Designing a nanobody against phage tail assembly chaperone G

The site on phage tail assembly chaperone G from Jeotgalibacillus aurantiacus mixes hydrophobic helical surfaces with glutamates and a lysine-bearing loop. A nanobody must cover the greasy patches without leaving nearby polar groups buried and unpaired. All structures and binding changes here are computed, and none has been checked by experiment.

Target sequence: MEITLQVIDEQNEVEEKHFSVPFVPASTMLAYFEIEEKIENKKQLKPSEIKLYVDLIVKTFRNQFTAEEFFDGVPSHQLMGVITEFILSINKDPYADKKGEPSGERQKTVN

Starting nanobody: DVQLVESGGGLVQPGGSLRLSCAASESLPIGTLMAWYRQGPGEQRELVAVIASAGLTKYADSVKGRFTISRDNAKNMVYLLMSNLRPEDTAVYYCNRYGGGPWGQGTQVTVSS

This is the structural model for those sequences.
């Protein structure tokens, strides 16, 4: 599982930082189910609910970055897409590498 | 245990619309992601759209802007609204859990003049 954050370096230029974890532990899946229980299937997530998913991302990546670094490092229009890709990654579909989901690029979700 | 039955397919002209339905025989486990897949003639089955129980969605690039996945957890239903249909959308459409499970018979969608 991998994630890319944009950071501004000392020369005020954008740098990409890449983070990875070797596997997704079962504790991530359990915490995901607990988040889903709190969300009453609303079509629009509250900021506090978005924060729950981001905190899970941070924990799953073993605090290689903070929630603040995540929110500052994701382009604003890509936030929900990145969260959705994380959820899909913990529920990996064996057909996901086929024509429906290009495997050579990070997927961006548009809603 | 959980059976999924697809319906709503048919013959439609290019540019037309269809709404597919997927009925689950019982409530799905919390956190279950539901998806639509399709298999065209001589093709492998591919992911079309996925929806989380919280309503987060993702679409295959080929259907973005034309298809809308939705779910009604209280009714154990998943839907696929297909608009601006093209001949290449011709396939058997299957509903399943994201990550797989037993496949149903699907519902045939044919886009032809």

Residues are numbered sequentially along each chain, not by an antibody scheme. Initially, the binder's CDR1 lies against target Y32, E36, E37, I87 and N91. CDR2 reaches target E36, I39, L45, E85 and L88, while CDR3 meets target L88 and N91. Each trial alters the working design, the best nanobody so far.

Trial 1. Problem: What follows from S53K and A54W in CDR2, with G99R in CDR3? Solution: The set is predicted to destabilize the complex. Binder S53 and the A54 backbone originally hydrogen-bond to target E36, while G99 has no steady partner. The variant cannot be placed reliably, so crowding by larger side chains is only a guess.

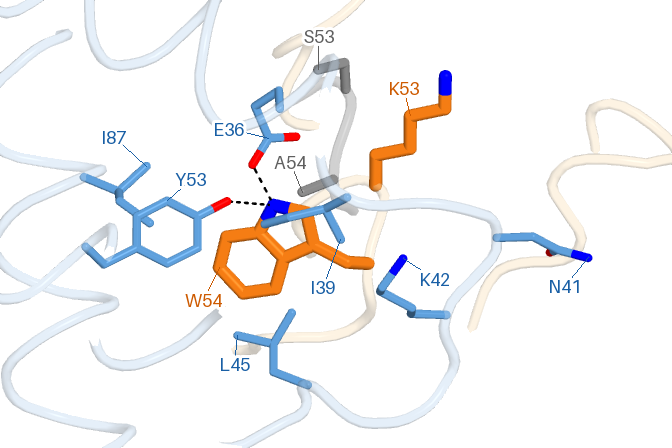
A54W and S53K near target E36 and I39, with old side chains gray, new ones orange and target residues blue. Dashes in these pictures mark polar contacts in a single prediction; the text counts only contacts that most of the models share.

Trial 2. Problem: How do L33S, V50F and Y98N, one in each CDR, affect binding? Solution: Destabilization is predicted. Binder L33 originally touches target Y32, I87 and N91, V50 touches L88, and Y98 touches L88 and N91. No dependable pose emerges, but the small polar replacements may give up useful hydrophobic cover.

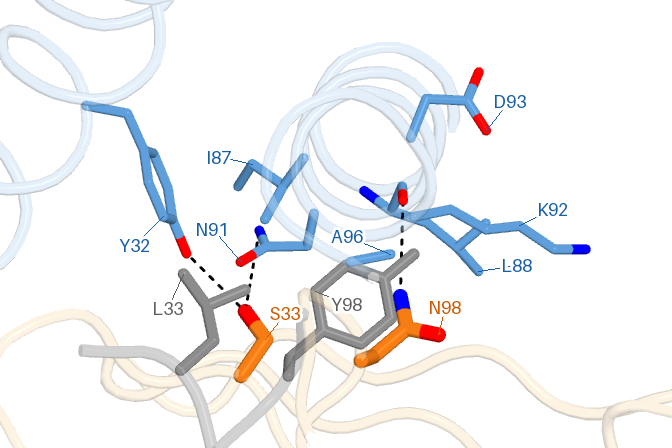
Y98N and L33S near target Y32, I87, L88 and N91.

Trial 3. Problem: What about G55R and T57I in CDR2, with Y98F? Solution: Predicted stability is about unchanged, and the set is not kept. In a shifted pose, binder R55 reaches target L45, I57 only grazes T84, and F98 keeps L88 while trading N91 for K92. Binder S53 and A54 lose their hydrogen bonds to target E36, so gains and losses may cancel.

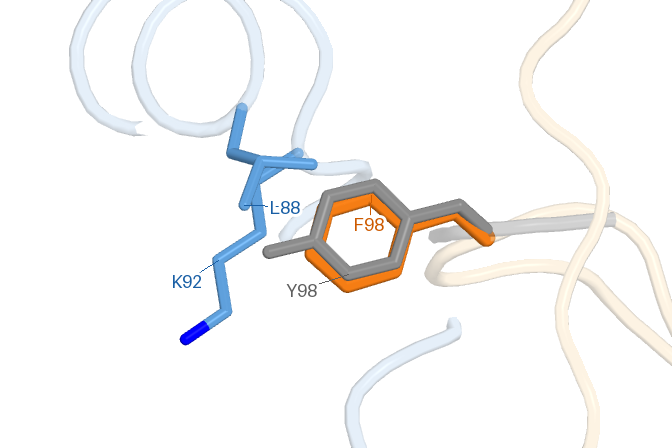
Y98F beside target L88 and K92, with the old binder laid onto the new pose.

Trial 4. Problem: What does Y98H do alone in CDR3? Solution: It is predicted to destabilize the complex. The tyrosine rests against target L88 and N91, whereas the histidine variant has no reliable placement. A smaller, more polar ring probably covers leucine less well.

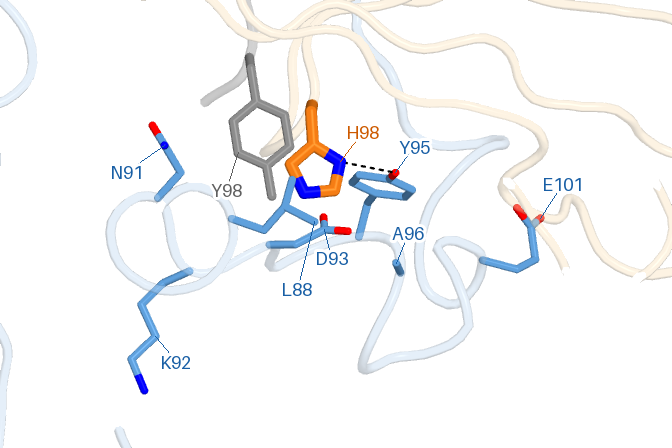
Y98H near target L88, N91 and K92.

Trial 5. Problem: What happens when L33V shortens a CDR1 side chain? Solution: This is predicted to stabilize the complex greatly, and it enters the working design. Valine keeps target N91 but releases Y32 and I87. The binder shifts, bringing its A52 against target I87 and taking A54 off E36 and I39. The contacts alone do not explain so large a gain, though the shorter side chain may allow better seating.

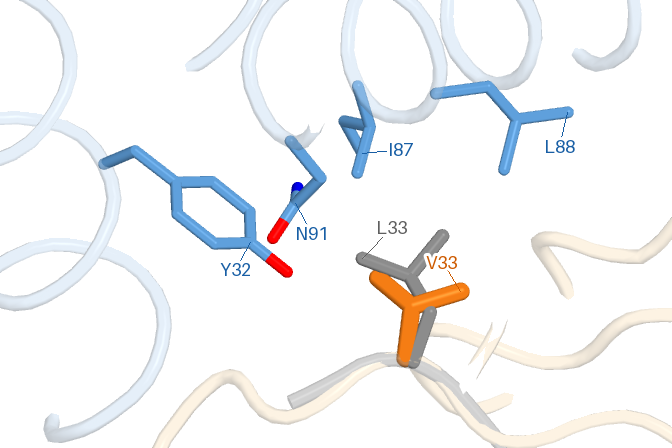
L33V near target Y32, I87 and N91, with the old binder laid onto the new pose.

Trial 6. Problem: How does valine fare in CDR3, as Y98V? Solution: Strong destabilization is predicted. Tyrosine covers target L88, and its replacement leaves the pose uncertain. Hydrophobicity alone seems insufficient here, perhaps because valine lacks the ring's reach.

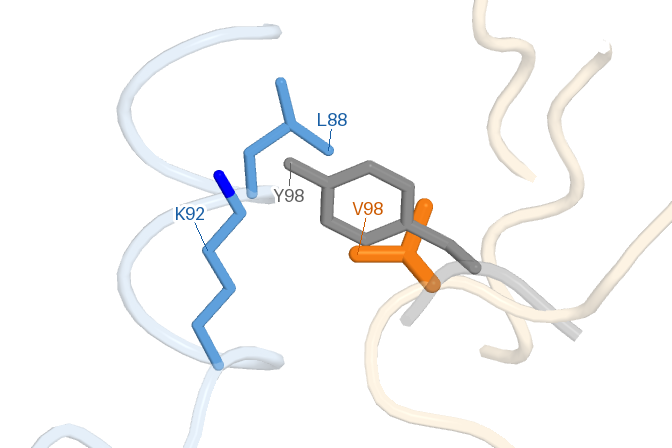
Y98V near target L88 and K92.

Trial 7. Problem: What comes of adding charge to CDR1 with I30K? Solution: The prediction is essentially neutral, so the working design stands. Isoleucine lies against target E36 and E37, while lysine instead hydrogen-bonds to the backbone of I39. The pose shifts and binder A52 loses target I87, possibly offsetting the new bond.

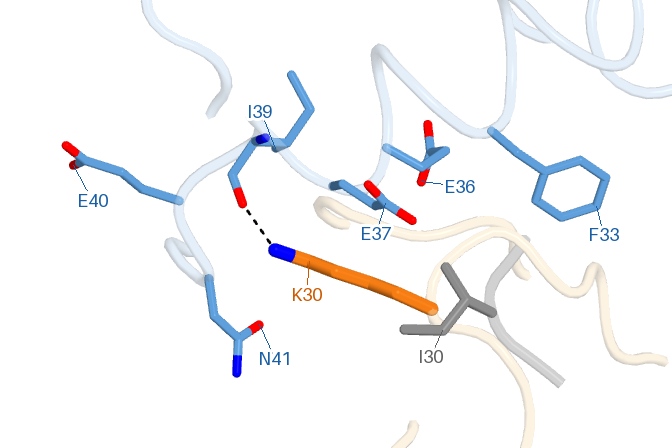
I30K near target E36, E37 and I39.

Trial 8. Problem: What do S53N and G55A in CDR2 do alongside G99M? Solution: Together they are predicted to stabilize the complex, and all three are kept. Binder N53 hydrogen-bonds to target E36, as serine does, and also to target Y53. Where glycine only brushes the surface, binder A55 meets target K43 and L45 and bonds backbone to backbone with K42. Binder M99 makes only glancing contacts. The shifted pose also bonds the binder's A54 backbone to target N41 and sets P29 against target F33. This richer network plausibly helps, but no substitution is isolated.

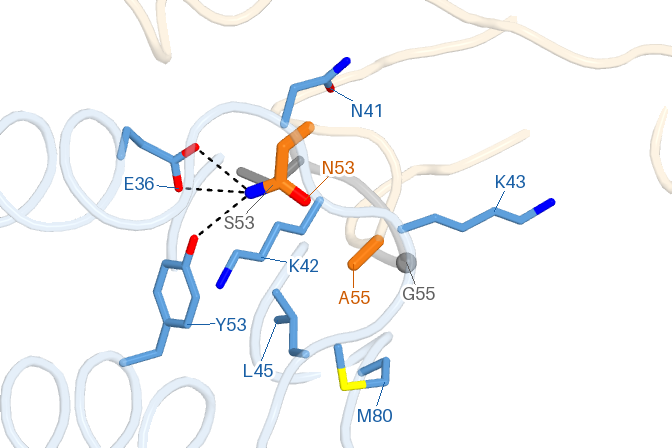
S53N and G55A near target E36, K42, K43, L45 and Y53.

Trial 9. Problem: What is the effect of G100H in CDR3? Solution: Computed stability hardly moves, and glycine stays. It only skims target P102, and histidine finds no lasting partner, suggesting that this position contributes little directly.

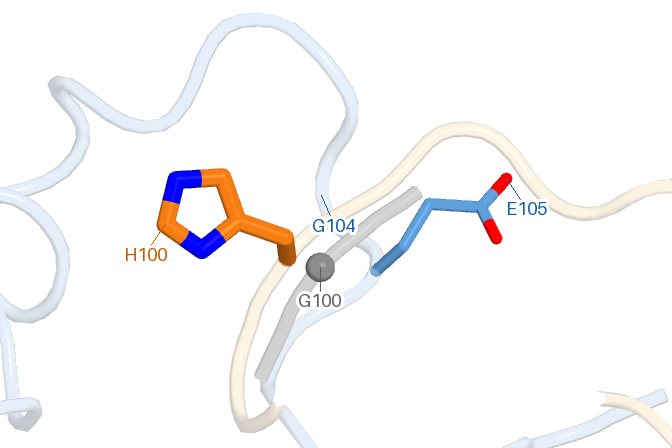
G100H near target G104 and E105.

Trial 10. Problem: How does CDR2 respond to A52Y, N53S and L56V? Solution: The combination is predicted to destabilize the complex severely, with no trustworthy pose. In the working design, binder A52 lightly touches target Y32, E36 and I87, N53 bonds to E36 and Y53, and L56 nestles among Y53, M80, I83 and I87. Tyrosine may crowd the interface, serine may forfeit a bond, or valine may underfill the hydrophobic patch.

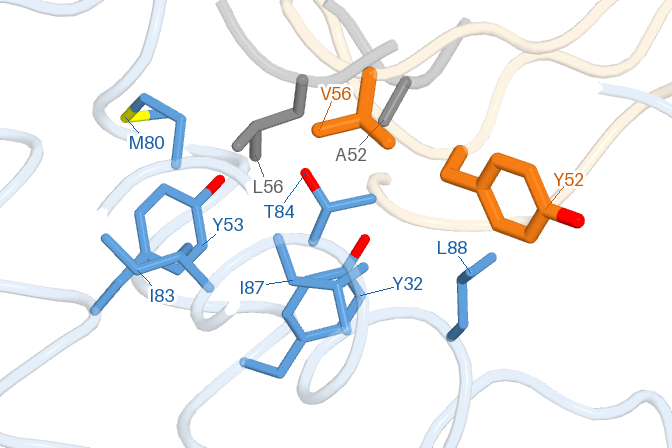
A52Y and L56V near target Y32, Y53, M80, I83 and I87.

Trial 11. Problem: What if I30K is combined with K58R in CDR2 and G100Y? Solution: Stabilization is predicted, and all three join the working design. Binder K30 keeps target E36 and adds a hydrogen bond to the I39 backbone. Binder R58 preserves the salt bridge to target E85 and adds contact with L88, while Y100 has no steady partner. As the pose adjusts, binder L56 trades target M80 for T84. Arginine's reach may help, but the credit cannot be assigned.

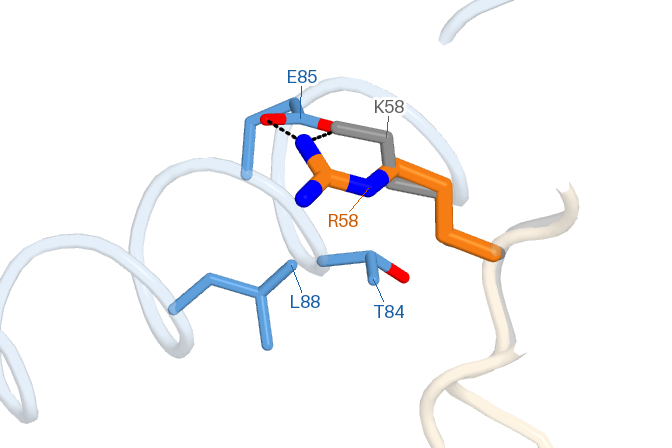
K58R beside target T84, E85 and L88.

Trial 12. Problem: What results from G31I, L56Q and M99N, spread across the CDRs? Solution: The prediction is a large destabilization, without a credible pose. Beforehand, the binder's G31 backbone bonds to target Y32, L56 contacts Y53, I83 and T84, and M99 lies along K92. Bulk at the glycine could obstruct its bond, and the polar amides could weaken packing.

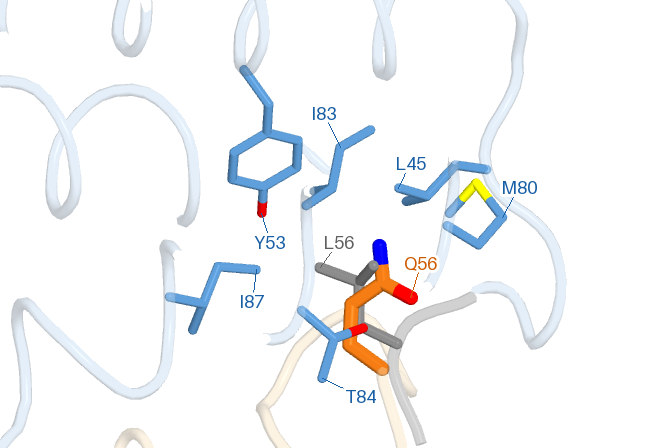
L56Q near target Y53, I83 and T84.

Trial 13. Problem: What does N53E do by itself in CDR2? Solution: It is predicted to destabilize the complex. Glutamate touches target E36 and I39 but loses asparagine's hydrogen bonds to E36 and Y53. The pose shifts, and binder A55 loses its backbone bond to target K42. Replacing a hydrogen-bond donor with a negative charge beside target E36 is the likely cause.

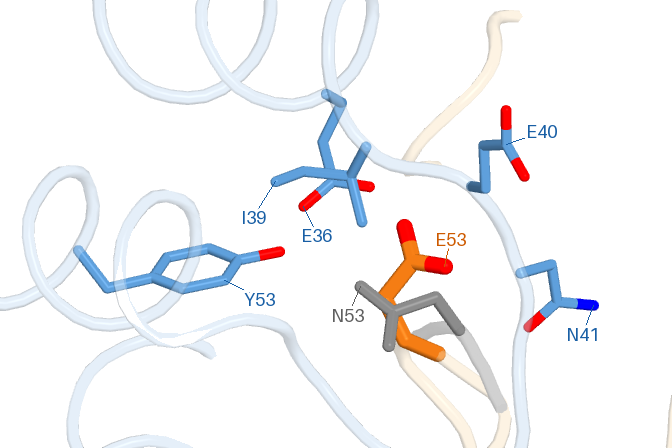
N53E near target E36, I39 and Y53.

Trial 14. Problem: How does R58K fare with Y98R and G101S in CDR3? Solution: These substitutions are expected to destabilize the complex. Binder K58 retains target E85 and L88, and position 101 still has no steady contact. In the shifted pose, binder R98 leaves target L88 for a salt bridge with target E101. That ion pair may not repay the lost aromatic packing.

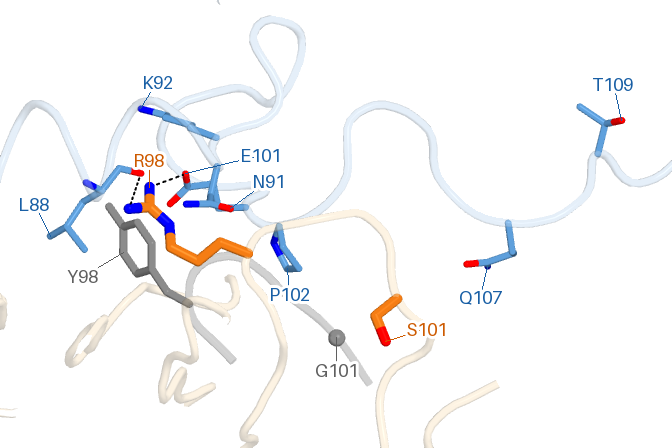
Y98R and G101S near target L88, K92 and E101.

Trial 15. Problem: What follows from A55L and T57N in CDR2, with G101Y? Solution: Marked destabilization is predicted. Binder L55 adds target Q44 to K43 and L45 but loses the backbone bond to K42, and binder A54 detaches from target N41. Binder positions 57 and 101 still make little or no contact, so leucine may be prying the loops apart.

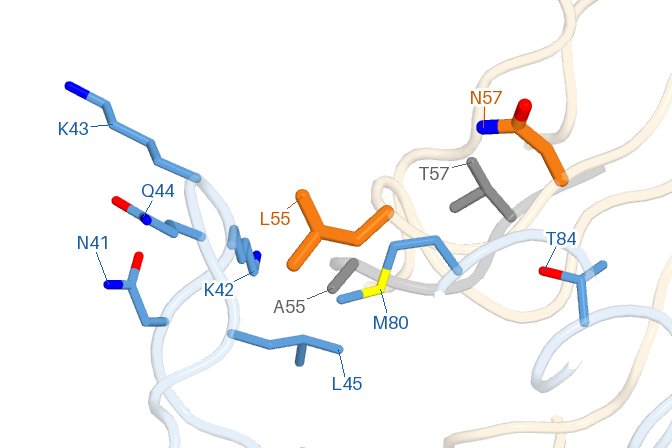
A55L and T57N near target N41, K42, K43, L45 and T84.

Trial 16. Problem: What do N53D, T57R and R58K do together in CDR2? Solution: They are predicted to destabilize the complex strongly. Binder D53 loses asparagine's hydrogen bonds and brings like charge close to target E36. Binder R57 merely grazes target T84, and K58 keeps its E85 salt bridge but loses L88. The shift also separates binder A54 from target N41. Repulsion probably contributes, as with N53E.

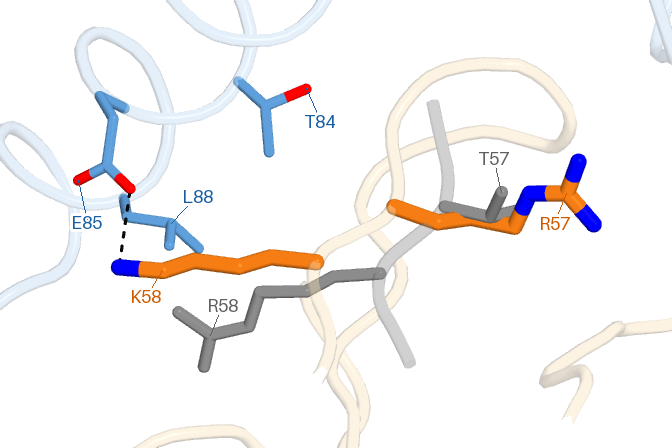
R58K and T57R near target T84, E85 and L88.

The best design is the one from trial 11, carrying I30K, L33V, S53N, G55A, K58R, G99M and G100Y. Its interface is confidently modelled, and its complex is predicted to be far more stable than the starting one.

Final nanobody: DVQLVESGGGLVQPGGSLRLSCAASESLPKGTVMAWYRQGPGEQRELVAVIANAALTRYADSVKGRFTISRDNAKNMVYLLMSNLRPEDTAVYYCNRYMYGPWGQGTQVTVSS

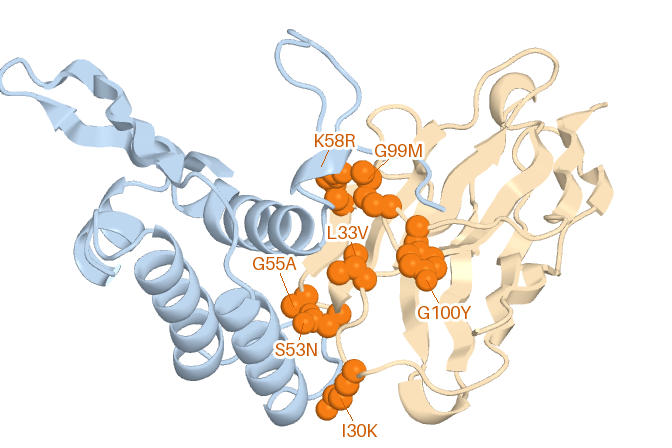
The final complex, with the target pale blue, the binder pale orange and side chains that differ from the start as orange spheres.

For this target, the predictions favor a compact hydrophobic residue at binder position 33, beside target N91, where valine gives the clearest single gain. They favor a large aromatic ring at binder 98, which joins V50 in covering target L88, and leucine at binder 56 against target Y53, I83 and T84. A neutral hydrogen-bond donor suits binder 53, facing target E36 and Y53, and a positive side chain at binder 58 pairs with target E85.

Small residues at binder 31, 54 and 55 appear to let the backbone bond to target Y32, N41 and K42, respectively, although that evidence comes from combined substitutions. The predictions argue against acids at binder 53, small or charged replacements at 98, and probably added bulk at 31, 52 and 54 or leucine at 55. Binder positions 57, 100 and 101 offer little direct contact.